# Shaping a minibinder against an Ogr/Delta-type zinc finger protein

The surface covered by this binder is a largely aromatic patch, formed by a helical stretch of the target and its neighboring loops and strands. The target is a zinc finger Ogr/Delta-type domain-containing protein from the Bacteroidota/Chlorobiota group, and the binder is a 73-residue, three-helix miniprotein. Every structure and binding effect described here is computed, not measured.

Target sequence: MEEKYYCKHCGSEVKKVYLPVDSDWGVEYLYICLNDDCGYFKRGWDWMWNNYHVHASYRFMINPFNGYQGPYPVTKENDIKNAYVGEIERQQ

Starting binder: MKELVERIFKVAIKKGMSDNEVIMFGKKVAGEHIEIHERKYGRKLSDDEKEDTYHAVAMAVKIVIRKMKKYNN

The predicted pose of the binder on its target:
């Protein structure tokens, strides 16, 4: 039975995202909110620019191995959504 | 972000901090940033804005930890 988790910021179902082998997160996958309309993701661009002068944001993430919930850092060049492969495609 | 990373890095190197110590120091720095932002905007931060501040500093902490690995080599 597949467990479903939801983003606490926008209510969208978070997706299982397999991480690159050389990831420094220490886990095989994370559950990440990929909703581009998520308020946390959207406001992060302005917050990071206005207060820290970088073009970056974050997506809500759940680590299912230890229960941690928090930011997954993104930029337009390194957005984890761009590497996301759906569950069906991943199984191939 | 550059200035934040440089500040945390200098302190971390001077004190020989472990990764966990850098993380805890980052939480203290985030508390300071909440006060700075409240002065900048002339109001209290919302719960969302406080979370945004903690997470921005957490991103800087991750950068510092990576830099410390290169520095110690």
């Amino acid at each position: 039975m597949e467990e479903k988790y939801y983003c606490k910021h926008c209510g969208s179902e978070v997706k299982k995202v397999y991480l690159p082998v050389d990831s420094d997160w220490g886990v095989e996958y994370l559950y990440i909110c990929l909703n581009d309309d998520c308020g946390y993701f959207k406001r992060g661009w302005d917050w990071m620019w206005n207060n820290y002068h970088v073009h970056a944001s974050y997506r809500f993430m759940i680590n299912p191995f230890n229960g941690y919930q928090g930011p997954y850092p993104v930029t337009k060049e390194n957005d984890i959504k761009n590497a996301y492969v759906g569950e069906i495609e991943r199984q191939q | 972000m550059k200035e934040l990373v440089e500040r945390i890095f200098k302190v971390a190197i001077k004190k020989g901090m472990s990764d966990n110590e850098v993380i805890m120091f980052g939480k203290k720095v985030a508390g300071e940033h909440i006060e700075i932002h409240e002065r900048k905007y002339g109001r209290k931060l919302s719960d969302d804005e406080k979370e945004d501040t903690y997470h921005a500093v957490a991103m800087a902490v991750k950068i510092v930890i990576r830099k410390m690995k290169k520095y110690n080599n």

Each variant is built on the running best, initially the starting binder, and compared with it. Mutations always refer to the binder, and the target's residues are identified as such.

## 1. Met1Asp, Asp48Tyr, Glu51Thr, Met59Trp

Met1 touches target Tyr52 and Val54, and Met59 meets target Met48 and Pro73. Asp48 and Glu51 form salt bridges with target Arg43 and Lys8, respectively. The predicted effect of these mutations is strongly unfavorable for binding.

No reliable complex emerges. Removing the salt-bridging carboxylates while replacing flexible methionines may be too disruptive, but no single mutation can be blamed.

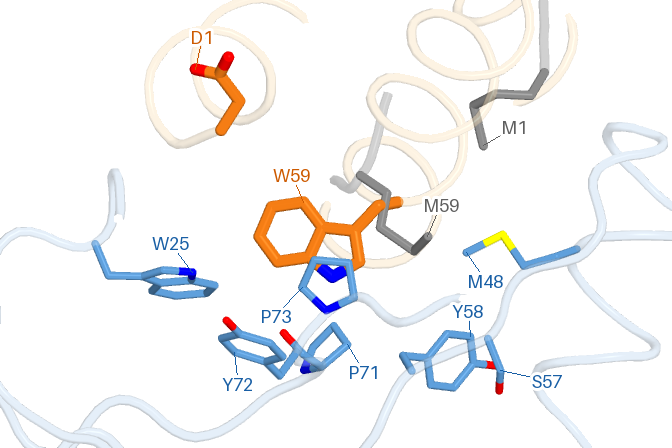
Met59Trp and Met1Asp with target residues including Met48, Tyr58 and Pro73; close-ups show old side chains in gray, new ones in orange and target residues in blue. In every panel, a dashed line is a polar contact in that particular model; the discussion ignores those that don't recur across predictions.

## 2. Lys2His, Asp52Tyr, His55Gly, Ala56Gly

Lys2 has no lasting target contact. Asp52 pairs with target Arg43, touches target Trp47 and hydrogen-bonds to target Tyr58. His55 contacts target Tyr40 and Pro71, and Ala56 meets target Met48 and Tyr52. With these mutations, the binder's predicted grip tightens, and the variant becomes the running best.

The binder's new Tyr52 nestles among target Tyr40, Arg43, Gly44, Trp47 and Tyr58, hydrogen-bonding to the backbone of Tyr40 and Gly44. His2 stays clear, and the glycines only graze the target. Binder Asp48 and Glu51 now reach target Tyr40, while Met59 leaves target Pro73. The tyrosine plausibly fills an aromatic pocket, with the glycines allowing a close approach, although their contributions are not separated.

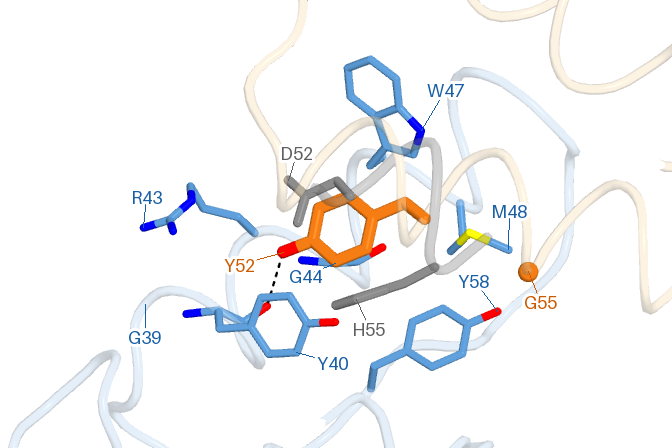
Asp52Tyr and His55Gly with target Tyr40, Arg43, Gly44, Trp47 and Tyr58.

## 3. Met59His

Met59, in helix 3, now rests against target Val54. The expected effect of histidine on affinity is detrimental.

His59 makes no lasting contact. A rigid, polar ring probably suits this nonpolar spot less well than a flexible methionine.

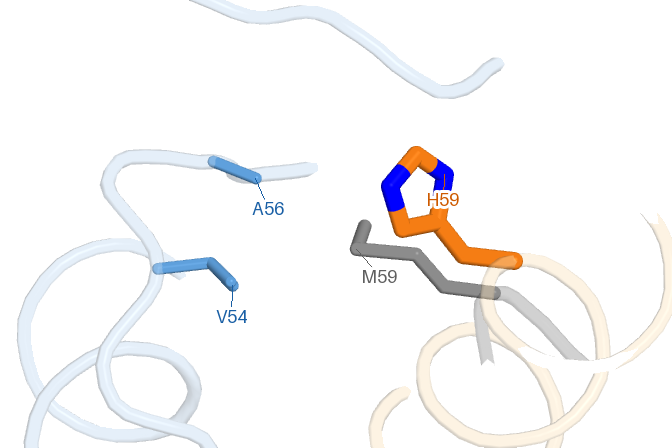
Met59His beside target Val54 and Ala56.

## 4. Tyr52Thr

Binder Tyr52 occupies the pocket between target Tyr40, Trp47 and Tyr58. Threonine here is predicted to be highly unfavorable for binding.

The complex can no longer be modelled with confidence. Threonine keeps a hydroxyl but is probably too short to fill the pocket or reach the target backbone. This lone mutation marks the tyrosine as a likely anchor.

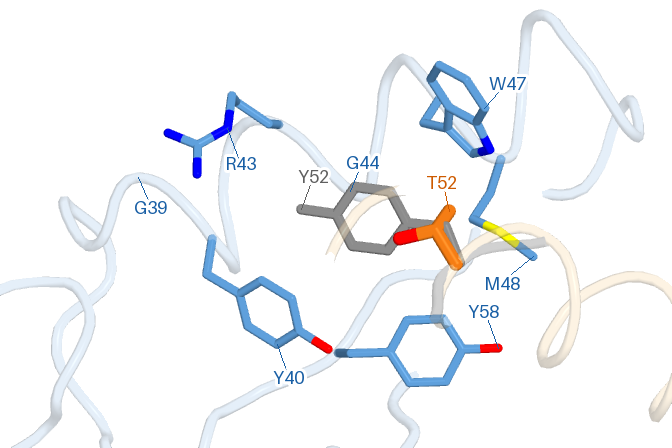
Tyr52Thr, laid onto the earlier design's pose, among target Tyr40, Gly44, Trp47 and Tyr58.

## 5. His2Asn, His33Asn, His37Leu, Gly55Asn

In helix 2, His33 hydrogen-bonds to target Tyr52, while His37 lies against target Trp47 and hydrogen-bonds to target Asn51 and Tyr52. His2 is free, and Gly55 brushes target Tyr58. If these mutations are made, the binder is expected to bind worse.

Asn2 remains free, Asn33 only skims target Tyr52, and Leu37 retains just the contact with target Trp47. Asn55 meets target Tyr58 and Pro71, but this apparently cannot offset the lost hydrogen bonds.

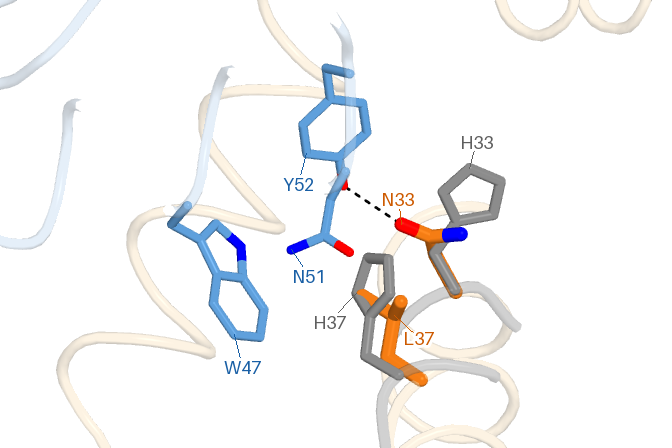
His37Leu and His33Asn near target Trp47, Asn51 and Tyr52.

## 6. His37Leu, Asp48Gln, Glu51Thr, Tyr52Phe

His37 bonds to target Asn51 and Tyr52, Asp48 to target Arg43, Glu51 to target Tyr40, and binder Tyr52 to the pocket's backbone. The computed effect is very unfavorable for binding.

No dependable binding mode remains. Phenylalanine preserves the ring without its hydroxyl, but with so many polar links removed together, the hydroxyl's own value stays unknown.

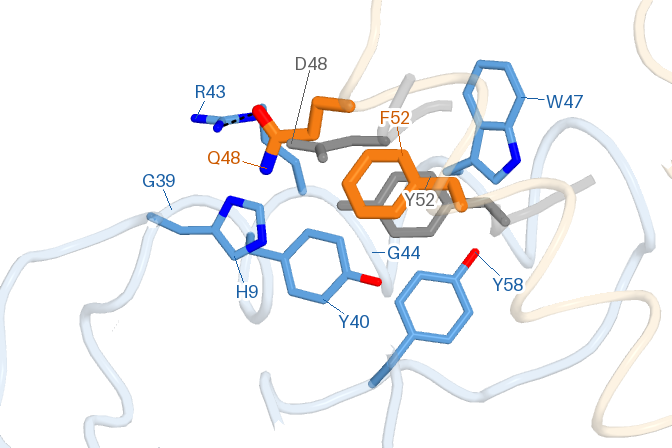
Tyr52Phe and Asp48Gln with target Tyr40, Arg43, Gly44, Trp47 and Tyr58.

## 7. His37Pro, Asp48Ser, Glu49Asp, Thr53Tyr

His37 and Glu49 lie against target Trp47, Asp48 pairs with target Arg43, and Thr53 grazes target Trp47 and Tyr52. So altered, the binder's predicted grip loosens greatly.

Its placement becomes uncertain. Proline may distort helix 2, serine cannot form a salt bridge, and tyrosine may crowd position 53.

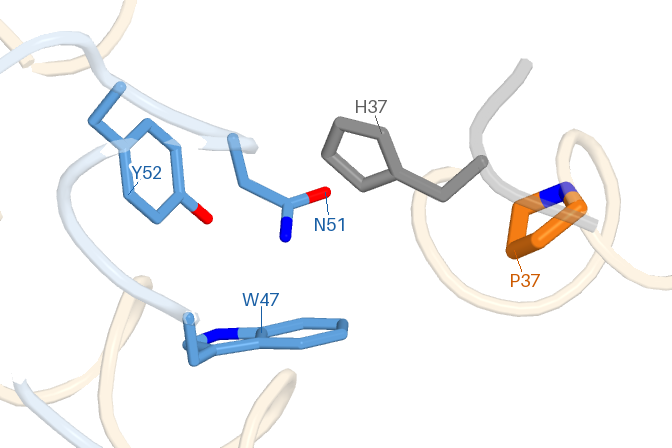
His37Pro near target Trp47, Asn51 and Tyr52.

## 8. Thr53Leu

Thr53, in helix 3, makes only glancing contact with target Trp47 and Tyr52. The modelled effect of leucine on affinity is severely detrimental.

No trustworthy complex forms. The old contacts are too slight to explain this; limited space or a need for the hydroxyl is possible.

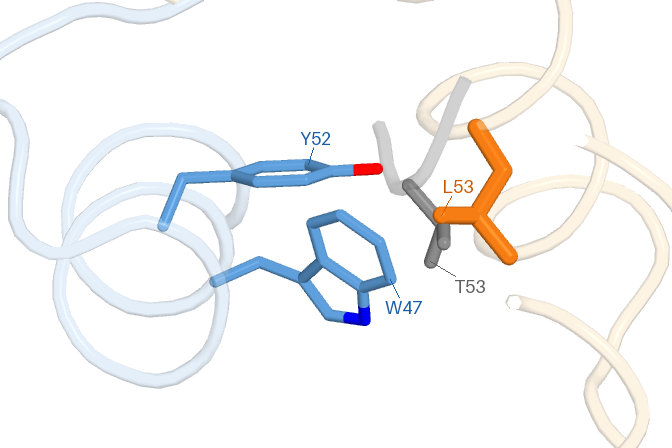
Thr53Leu beside target Trp47 and Tyr52.

## 9. Gly56Val

Gly56 lightly touches target Met48, Tyr52 and Tyr58. Valine here is computed to be unfavorable for binding.

Val56 presses against target Met48 and Tyr52, and gains a backbone hydrogen bond with target Tyr58. However, binder Met1 loses target Val54, and Leu4 loses target Tyr52. The added bulk seems to shift the binder, so new local contacts come at a cost elsewhere.

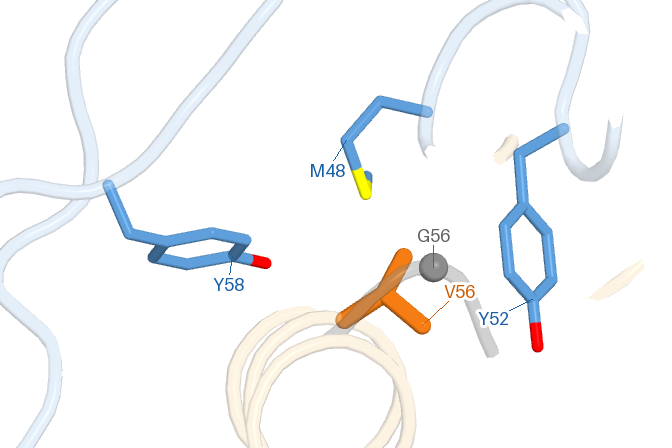
Gly56Val among target Met48, Tyr52 and Tyr58.

## 10. Thr53Ile

Thr53 sits at the edge of target Trp47 and Tyr52. With isoleucine, the binder is predicted to bind much worse.

Again the complex is unresolved. Isoleucine shares threonine's branching, so that feature appears insufficient; like leucine, it is larger and lacks the hydroxyl.

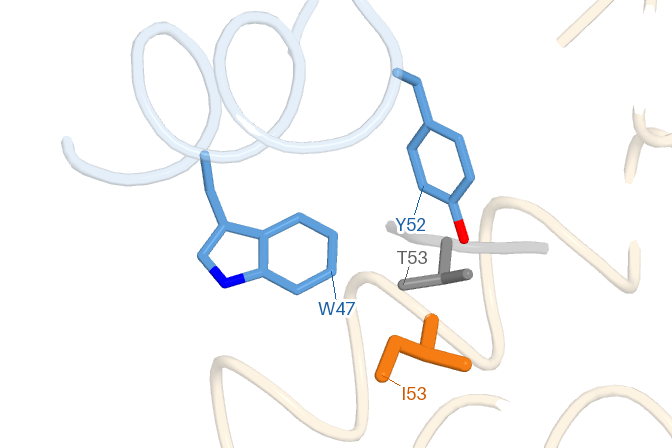
Thr53Ile beside target Trp47 and Tyr52.

## 11. Leu4Ile, Leu45Ala, Glu49Arg, Glu51Phe

Leu4 touches target Tyr52, Leu45 and Glu49 flank target Trp47, and Glu51 hydrogen-bonds to target Tyr40. The predicted effect is markedly unfavorable for binding.

The binder finds no convincing position. Alanine may uncover the tryptophan, and phenylalanine cannot preserve the hydrogen bond.

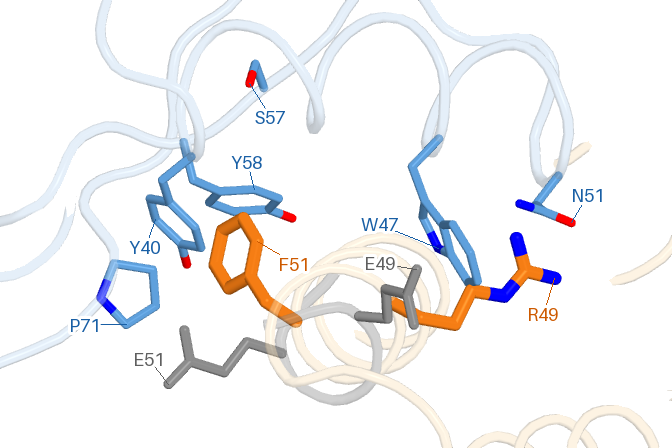
Glu51Phe and Glu49Arg, laid onto the earlier design's pose, with target Tyr40, Trp47 and Tyr58.

## 12. Leu4Lys, Leu45Tyr, Glu49Gln, Met59Gln

Leu4 meets target Tyr52, Leu45 and Glu49 meet target Trp47, and Met59 meets target Val54. These mutations sharply loosen the modelled grip.

No credible interface remains. Placing charged or polar groups at formerly nonpolar contacts is a plausible cause.

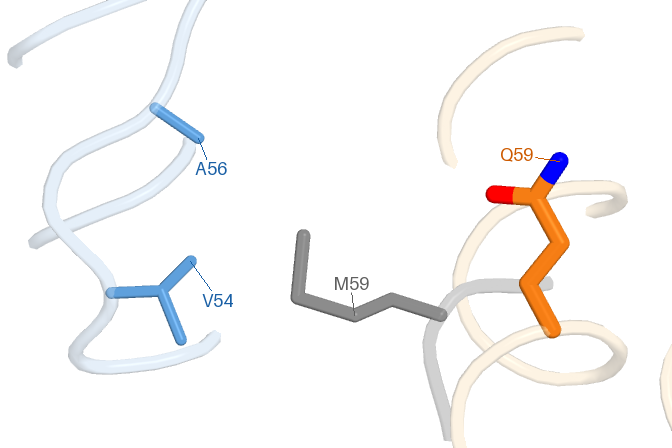
Met59Gln, laid onto the earlier design's pose, near target Val54 and Ala56.

## 13. His33Asp

His33 both lies against target Tyr52 and hydrogen-bonds to it. The expected effect of aspartate on affinity is beneficial, and this variant becomes the running best.

Asp33 gives up the ring contact but keeps the hydrogen bond. A charged carboxylate may be a better acceptor for the tyrosine hydroxyl than histidine or the neutral asparagine of variant 5.

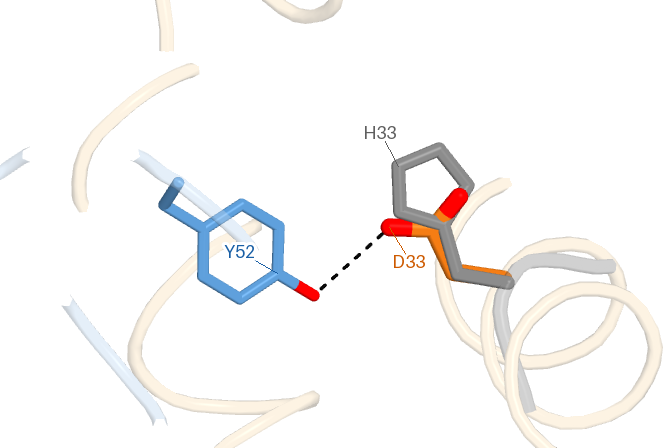
His33Asp beside target Tyr52.

## 14. Asn20Arg, His37Leu, Tyr54Thr, Gly55Asn

Asn20 and Tyr54 have no persistent target contacts. His37 hydrogen-bonds to target Asn51 and Tyr52, and Gly55 now makes a backbone hydrogen bond with target Tyr58. The combination is predicted to be strongly unfavorable for binding.

Arg20 and Thr54 remain off the interface. Leu37 touches target Trp47 and Asn51, and Asn55 touches target Tyr58, but neither retains its position's hydrogen bonding. Despite new contacts elsewhere, Met1 also lets go of the target, suggesting a shifted, poorer fit.

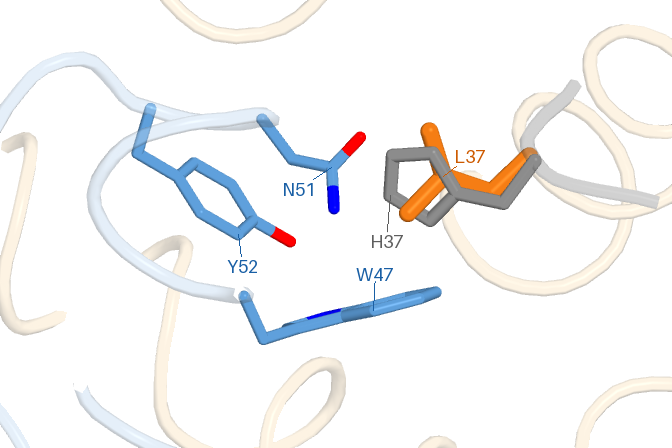
His37Leu near target Trp47, Asn51 and Tyr52.

## 15. Asp33Phe

Asp33 hydrogen-bonds to target Tyr52. If it becomes phenylalanine, the binder is expected to bind far worse.

Phe33 scarcely reaches that tyrosine, and binder Glu51 loses its bond to target Tyr40. Position 33 apparently needs a hydrogen-bond partner more than a ring.

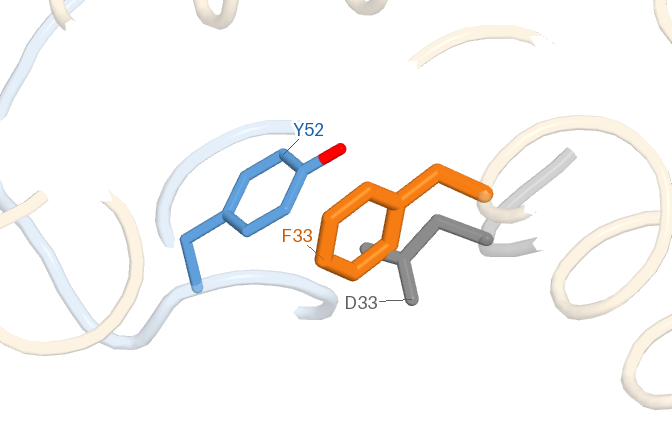
Asp33Phe beside target Tyr52.

## 16. His37Val, Lys40Pro, Tyr41Asn, Leu45Gln

His37, Lys40 and Tyr41 hydrogen-bond to target Asn51, while His37, Tyr41 and Leu45 cover target Trp47. The computed effect is highly unfavorable for binding.

The docking becomes unreliable. These mutations probably dismantle both clusters, and proline may also disturb helix 2.

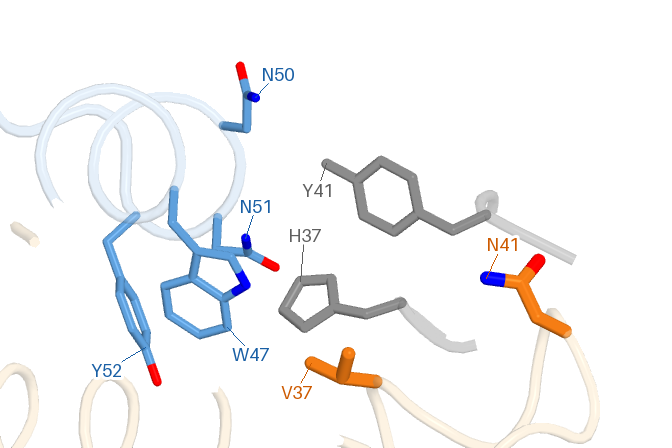
His37Val and Tyr41Asn with target Trp47, Asn50, Asn51 and Tyr52.

## 17. Met59His

Met59 still rests against target Val54, now in the binder carrying Asp33. Histidine greatly loosens the predicted grip.

His59 holds no steady contact, although Gly56 gains a backbone hydrogen bond with target Tyr58. As in variant 3, the lost nonpolar contact is the likely cause; the contacts do not explain the larger penalty.

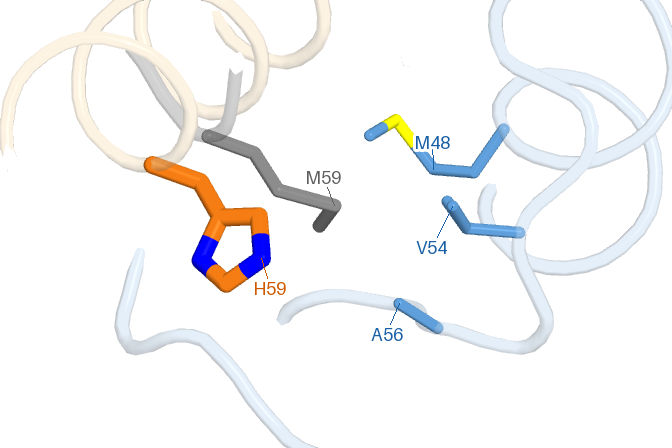
Met59His near target Met48, Val54 and Ala56.

## 18. Leu45Met, Asp48Glu, Glu49Asp, Thr53Val

Leu45, Glu49 and, marginally, Thr53 touch target Trp47, while Asp48 contacts target Tyr40 and Arg43. The expected effect on affinity is severely detrimental.

These conservative mutations leave no well-defined complex. Valine is about threonine's size, which hints that the hydroxyl matters, but altered side-chain lengths at the other positions could equally be responsible.

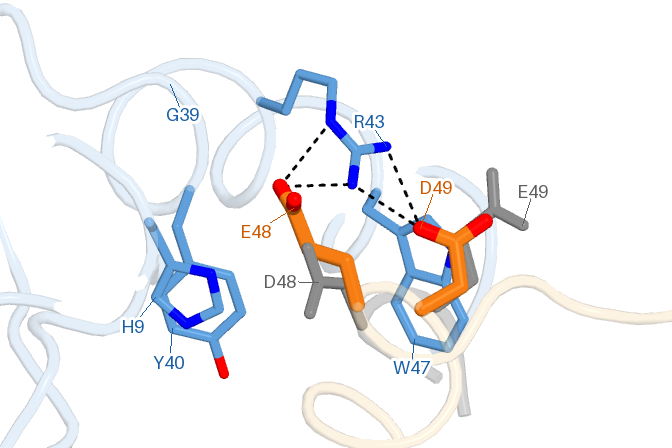
Asp48Glu and Glu49Asp with target Tyr40, Arg43 and Trp47.

## What this target wants from a binder

The best design overall is variant 13, carrying Lys2His, His33Asp, Asp52Tyr, His55Gly and Ala56Gly. It is predicted to bind far better than the starting binder, with a confidently modelled interface.

Final binder: MHELVERIFKVAIKKGMSDNEVIMFGKKVAGEDIEIHERKYGRKLSDDEKEYTYGGVAMAVKIVIRKMKKYNN

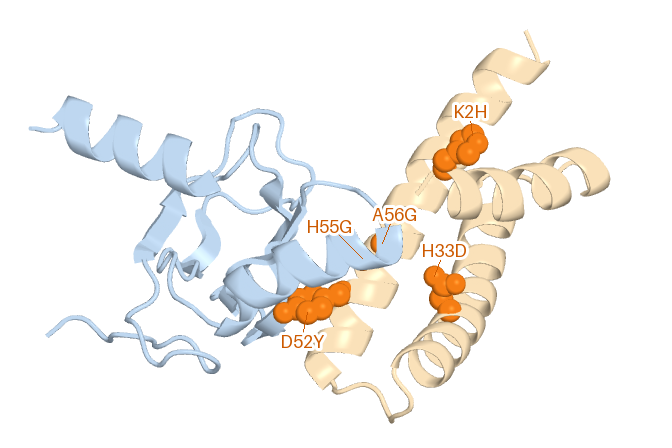
The final complex, with the target in pale blue, the binder in pale orange and side chains that differ from the start as orange spheres.

The predictions favor tyrosine at binder position 52, filling the pocket around target Tyr40, Trp47 and Tyr58 and bonding to its backbone. Nearby, they favor threonine at 53 and glycine at 56. Target Tyr52 is best met by aspartate at 33, and target Val54 by methionine at 59.

Other preferences rest on combined mutations and are less certain: glycine at 55, His37, Lys40 and Tyr41 bonding to target Asn51, Leu45 and Glu49 against target Trp47, and Asp48 and Glu51 reaching target Arg43 and Tyr40. Met1 and Leu4 complete the cover over target Tyr52.

The predictions argue against shrinking the anchor, adding nonpolar bulk at 53 or 56, placing histidine at 59, and trading the hydrogen-bonding side chains of helix 2 for hydrophobic ones.